Q: The target is Polymerase beta nucleotidyltransferase domain-containing protein, from Clostridia.

Target sequence: MDLQTKKYSLPAKEKGIIKEKISACLLTIQEILFAYVHGSFIADGFRDIDLAVYLRNNIQEPTLYEIDLEMKLEKLINHPIDVRVLNSAPLSFQSSVIKTGTLLFSKDEDLRIDFQVLTLKMYFDFEPFRRRYMKEVFSIEI

Starting binder: MSPEEREIRRRVRRKVPRDMLEATGETVARYGLDREEAIFAFRSYAALAAEILERQLRTVSRRFQ

A model of the two together, with the target as the first chain:
């Protein structure tokens, strides 16, 4: 049995406190330029707190960086956290975070807006091909 | 093996396959790959994921020597 089947429901005030604690911690990390919360945390009945971070520079081992950050933050807030590095994430993930996520903070708003504009431009140019391909090749309606 | 090391290894084994599937799906959709090209992409990314998994687990082992 996967222990990650447990879901949580928290009042908005408690979610706000969690967001503030995460933001305060991330703000002390020099290479993190901006971050979002996204996924089911924004809605009721979530398992992990989904966090997306954008780093000053690309890094060679994003998976281990994500894990290290997850474990650090979990000690602080005592709740499961899933971290994704935006820099190396697929375009569809980047655009989903921009469309549906909540910005926690930004140290460089001009760069963040540039990232957002470029991501959305690339995503809209790309999306018609993705839907057609999934339907024609895998017989999947998306 | 320490509980910390065991947990990091568990997360590596979960994240690497997940990332591979996402990257494969994006590549296939982005370039409009036909059936045989898509199968080739899946196999290629799976081989890369195996290499990444081995390298990252080796790095974890060195961290906890």

All structures and outcomes here come from computational predictions scored at the interface, not from measurements.

What does I8P do in the binder's first helix?

A: It scores below the starting sequence. Binder Ile8 rests against the target's Ile67 and Met71, and with proline there is no reliable predicted complex. Proline probably both loses that hydrophobic fit and disturbs the helix.

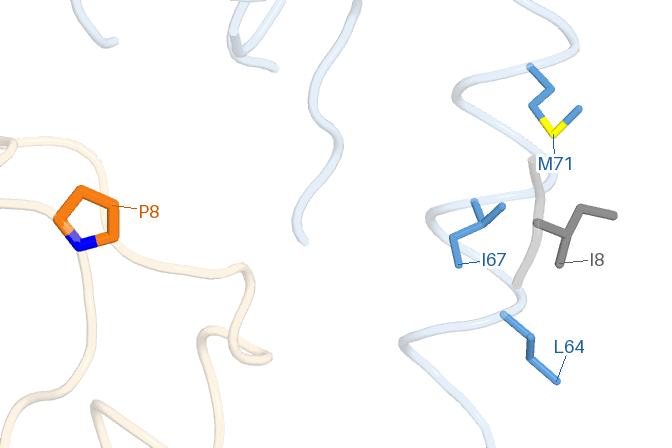
I8P laid onto the earlier pose, with the old side chain gray, the new one orange, and target Leu64, Ile67 and Met71 blue. These views use one predicted model apiece and draw its polar contacts as dashes; the text goes by what most predictions agree on, which may be fewer bonds.

Q: How about E22R, further along that helix?

A: It is computed to be unfavorable. Binder Glu22 forms a salt bridge with target Arg84, whereas the variant cannot be placed with confidence. Reversing the charge likely turns attraction into repulsion.

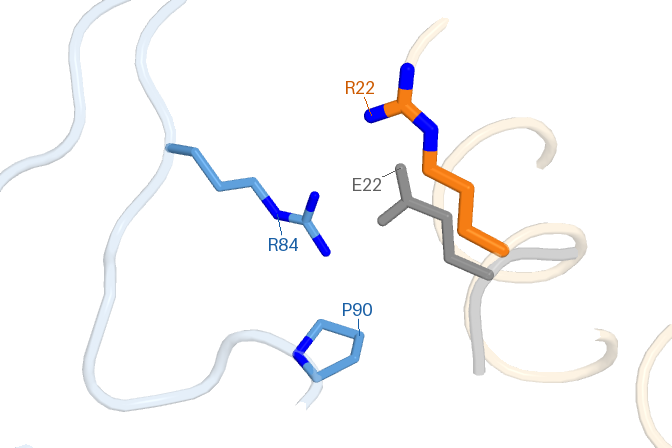
E22R beside target Arg84 and Pro90.

Q: And R11N, also in the first helix?

A: This variant scores below the start. Binder Arg11 lies against target Ile67 and pairs with Glu70 and Glu74. Asparagine leaves the pose uncertain, plausibly because it is neutral and too short to reach those acids.

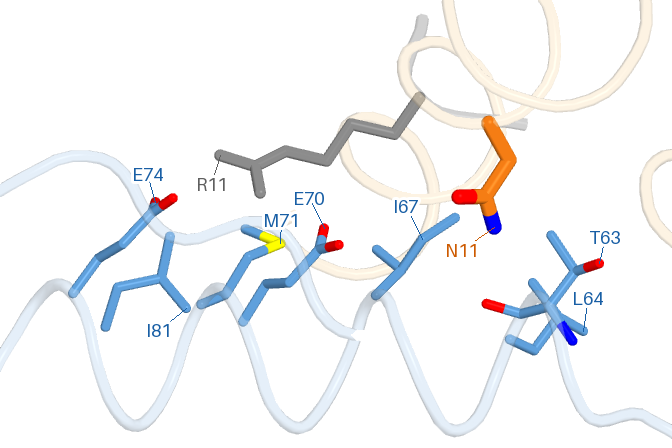
R11N laid onto the earlier pose, near target Ile67, Glu70 and Glu74.

Q: What happens with Q56L in the second helix?

A: It is computed to be favorable, and this variant becomes the parent sequence for further mutations. Binder Gln56 hydrogen-bonds to target Glu61 and touches Thr63. Leucine gives up the hydrogen bond but contacts both Thr63 and Leu64, suggesting that nonpolar packing is worth more here. Binder Asp19 also no longer sits close to the like-charged target Glu66.

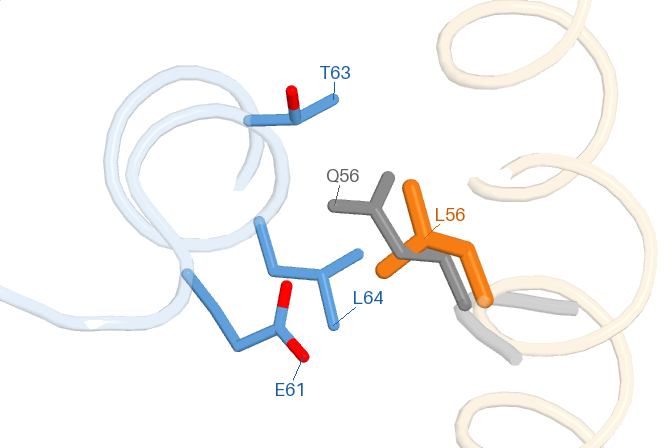
Q56L with target Glu61, Thr63 and Leu64.

Q: What about A29R, late in the first helix?

A: It scores below the parent sequence. Binder Ala29 grazes target Arg130, while the new arginine only brushes Ser92. The binder shifts, and its Glu26 gains a hydrogen bond to target Ser92. A long, positive side chain may be hard to accommodate near Arg130.

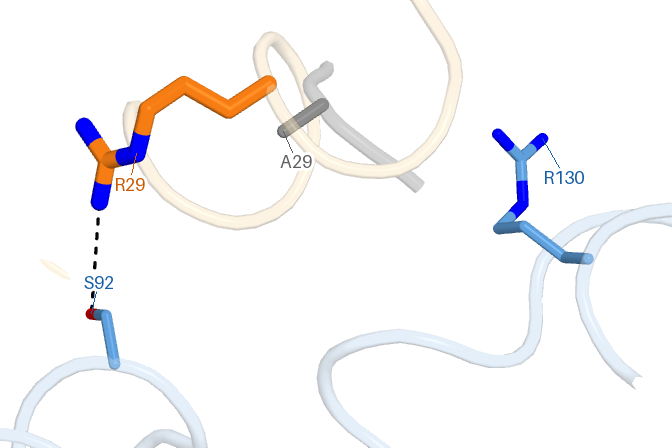
A29R with target Ser92 and Arg130.

Q: How does L56F compare?

A: The mutation is computed to be unfavorable, so leucine stays. Phenylalanine meets the same target residues, Thr63 and Leu64, but binder Arg55 loses a salt bridge to target Glu61. The bulkier ring may disturb its neighbors without adding useful packing.

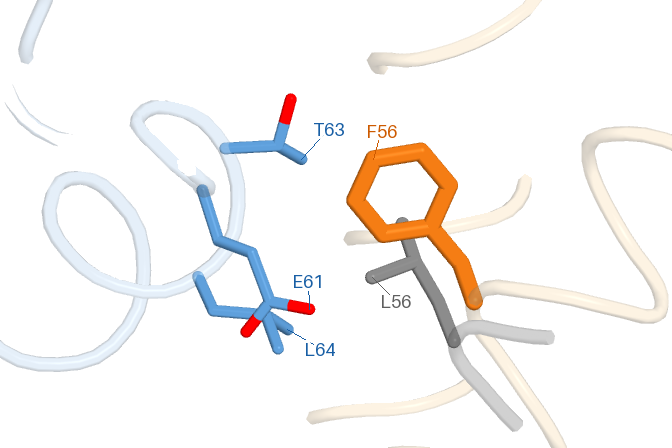
L56F beside target Glu61, Thr63 and Leu64.

Q: And V60W, a turn further along the second helix?

A: It scores far below the parent sequence. Binder Val60 makes only light contact with target Leu64, and tryptophan yields no dependable pose. There is probably too little room for so large a ring.

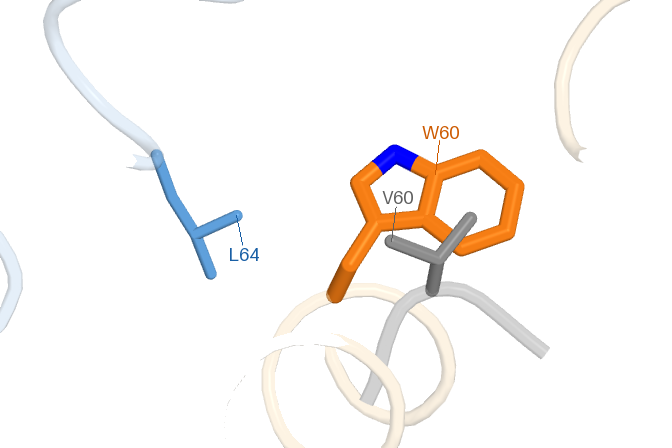
V60W next to target Leu64.

Q: What does I8L do?

A: It is computed to be unfavorable. Binder Ile8 nestles against target Ile67 and Met71, but with leucine the binder's placement becomes doubtful. Since the two side chains match in size and are both hydrophobic, isoleucine's branching pattern seems to matter.

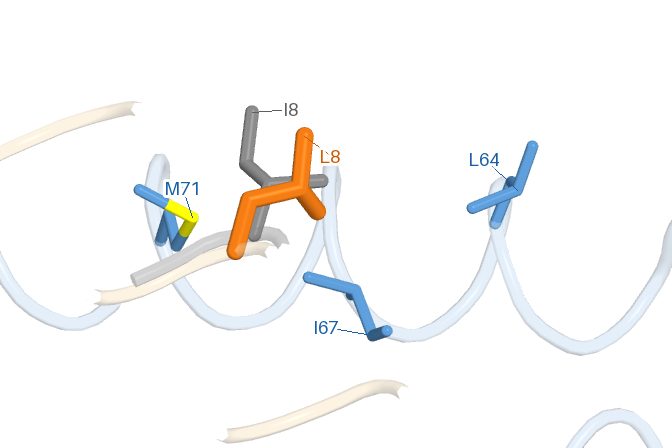
I8L with target Leu64, Ile67 and Met71.

Q: How does R11H fare?

A: It scores far below the parent sequence. There, binder Arg11 lies across target Ile67 and Met71 and forms salt bridges with Glu70 and Glu74. Histidine gives no trustworthy complex, and like asparagine it probably lacks the necessary reach and steady positive charge.

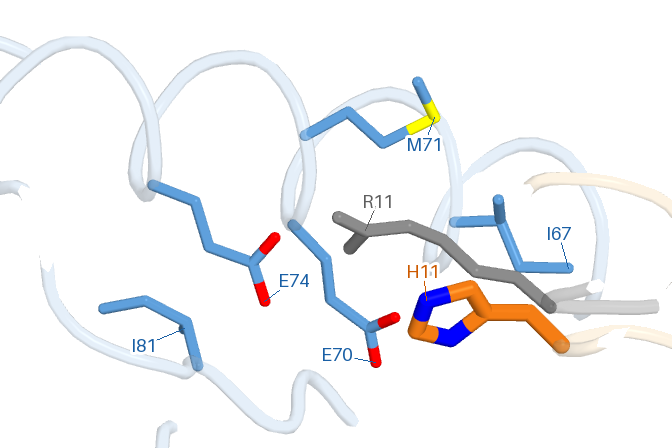
R11H among target Ile67, Glu70, Met71 and Glu74.

Q: What about R63Y, near the end of the binder's second helix?

A: That mutation is computed to be unfavorable. Binder Arg63 pairs with target Asp68, and with tyrosine the pose is unresolved. A neutral ring cannot replace that salt bridge, which may account for the drop.

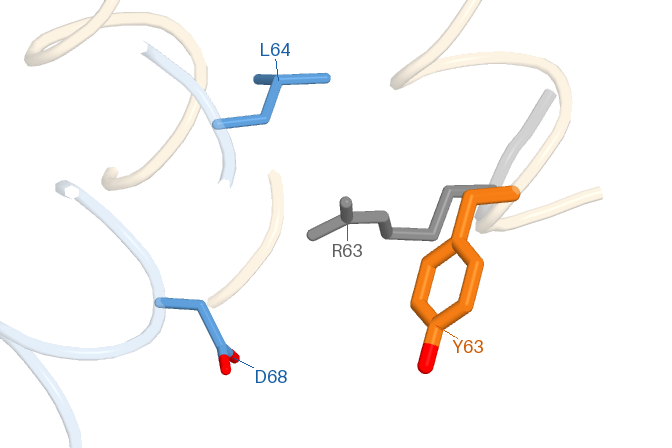
R63Y near target Leu64 and Asp68.

Q: And I8A?

A: It scores below the parent sequence, with no reliable placement. Alanine suits a helix but is presumably too small to cover target Ile67 and Met71 as binder Ile8 does. Taken with proline and leucine, this points to a need for isoleucine's particular shape.

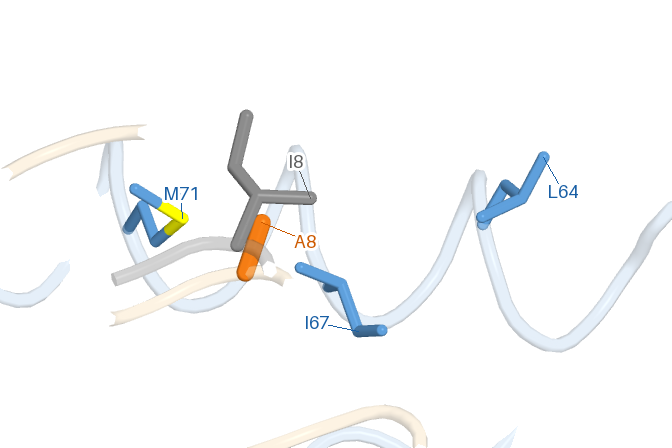
I8A beside target Leu64, Ile67 and Met71.

Q: What is the effect of L56K?

A: It is computed to be strongly unfavorable. Binder Leu56 sits against target Thr63 and Leu64, whereas the lysine variant has no convincing pose. Pressing a charge onto this largely nonpolar spot is likely costly, even with target Glu61 nearby.

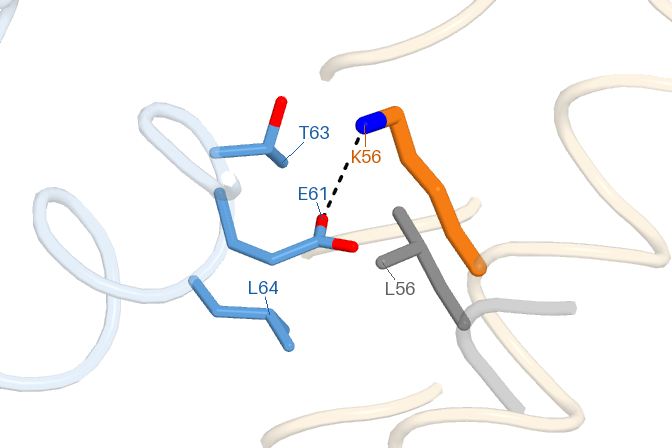
L56K with target Glu61, Thr63 and Leu64.

Q: How does R11N do now that the parent sequence carries Q56L?

A: Here it scores far below the parent sequence. The complex is again uncertain without binder Arg11 to cover target Ile67 and Met71 and pair with Glu70 and Glu74. Packing from binder Leu56 apparently cannot compensate.

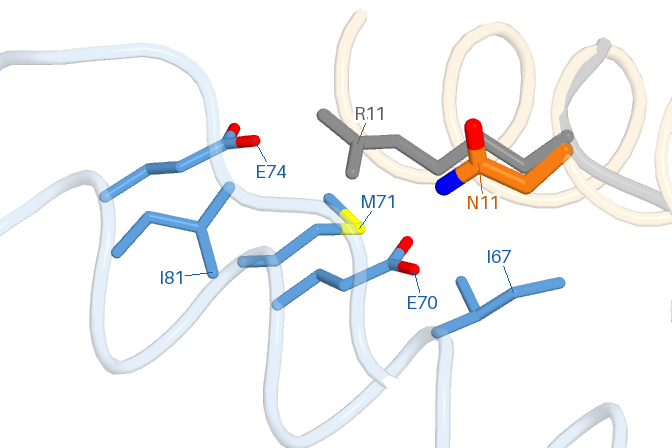
R11N overlaid on the earlier pose, with target Ile67, Glu70, Met71 and Glu74.

Q: What about I52R in the second helix?

A: It scores far above the parent sequence and is carried forward. Binder Ile52 has no consistent contact with the target, but arginine forms a salt bridge with target Glu61 and a hydrogen bond to Thr63. Binder Leu56 now touches Glu61 too. Arginine's length and charge seem to engage polar partners that isoleucine cannot use.

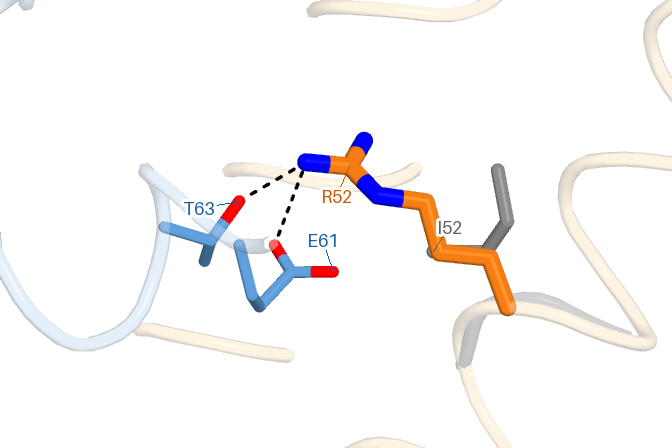
I52R with the old binder laid onto the new pose, beside target Glu61 and Thr63.

Q: With Arg52 in the binder, what does R63Y do?

A: It is again computed to be unfavorable. The salt bridge from binder Arg63 to target Asp68 disappears, and tyrosine finds no lasting partner. Binder Arg14 gains a salt bridge to target Asp48, but that is apparently not enough to offset the loss.

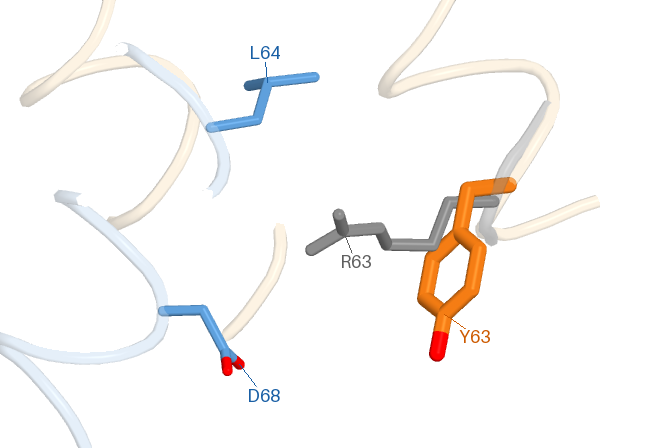
R63Y with target Leu64 and Asp68.

Q: And K15Y, in the middle of the first helix?

A: This variant scores far below the parent sequence. Binder Lys15 runs along target Thr63 and Ile67, pairs with Glu66, Glu70 and Asp82, and hydrogen-bonds to the backbone of Val83. With tyrosine no credible pose emerges, probably because a bulky, neutral ring cannot satisfy this acidic cluster.

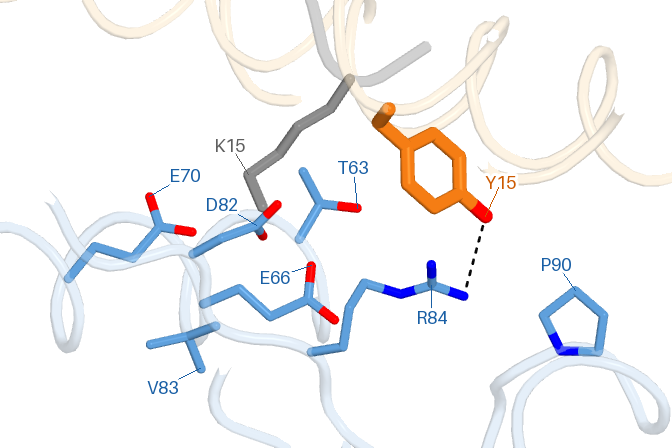
K15Y among target Thr63, Glu66, Glu70, Asp82 and Val83.

Q: What does Y31N do at the end of the first helix?

A: It is computed to be favorable and joins the parent sequence. Neither tyrosine nor asparagine keeps in contact with the target here, so the contacts do not explain the gain.

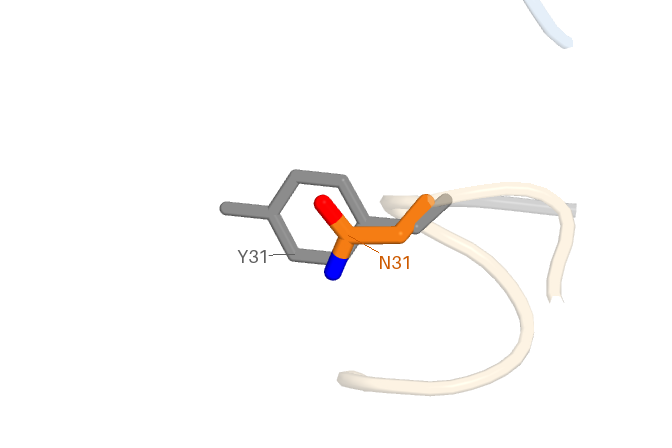
Y31N with the old binder laid onto the new pose and no target residue close enough to draw.

Q: How about F40G in the second helix?

A: It scores above the parent sequence and is kept. Neither binder Phe40 nor the glycine steadily touches the target, leaving the result unexplained. Glycine usually destabilizes helices, so this is a poor basis for a general rule.

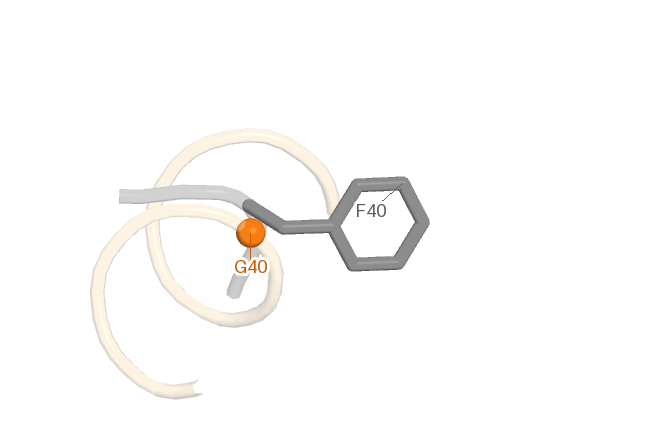
F40G, with no target residue near enough to show.

Q: Which variant is best overall?

A: The one combining Q56L, I52R, Y31N and F40G. It scores far above the start and has a confidently predicted interface.

Its sequence is: MSPEEREIRRRVRRKVPRDMLEATGETVARNGLDREEAIGAFRSYAALAAERLERLLRTVSRRFQ

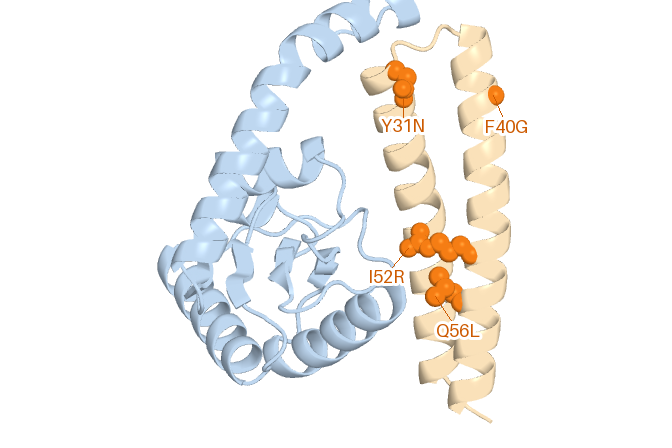
The whole final complex, with the target pale blue, the binder pale orange, and side chains that differ from the start as orange spheres.

Q: What does this target want from a binder?

A: The predictions favor closely fitted hydrophobic side chains bordered by complementary charges. On the binder's first helix, that means isoleucine at position 8 against target Ile67 and Met71. It also means long, positive side chains: Arg11 for target Glu70 and Glu74, and Lys15 for target Glu66, Glu70 and Asp82. Binder position 22 is better acidic, facing target Arg84, and position 29 small, near target Arg130.

On the second helix, they favor Arg52 reaching target Glu61 and Thr63, Leu56 and a compact Val60 against target Leu64, and Arg63 paired with target Asp68. Binder Asn31 and Gly40 are also preferred, for no reason visible in the contacts.

The predictions argue against reshaping binder Ile8, neutralizing positions 11, 15 or 63, placing positive charge at 22, 29 or 56, and putting large rings at 56 or 60.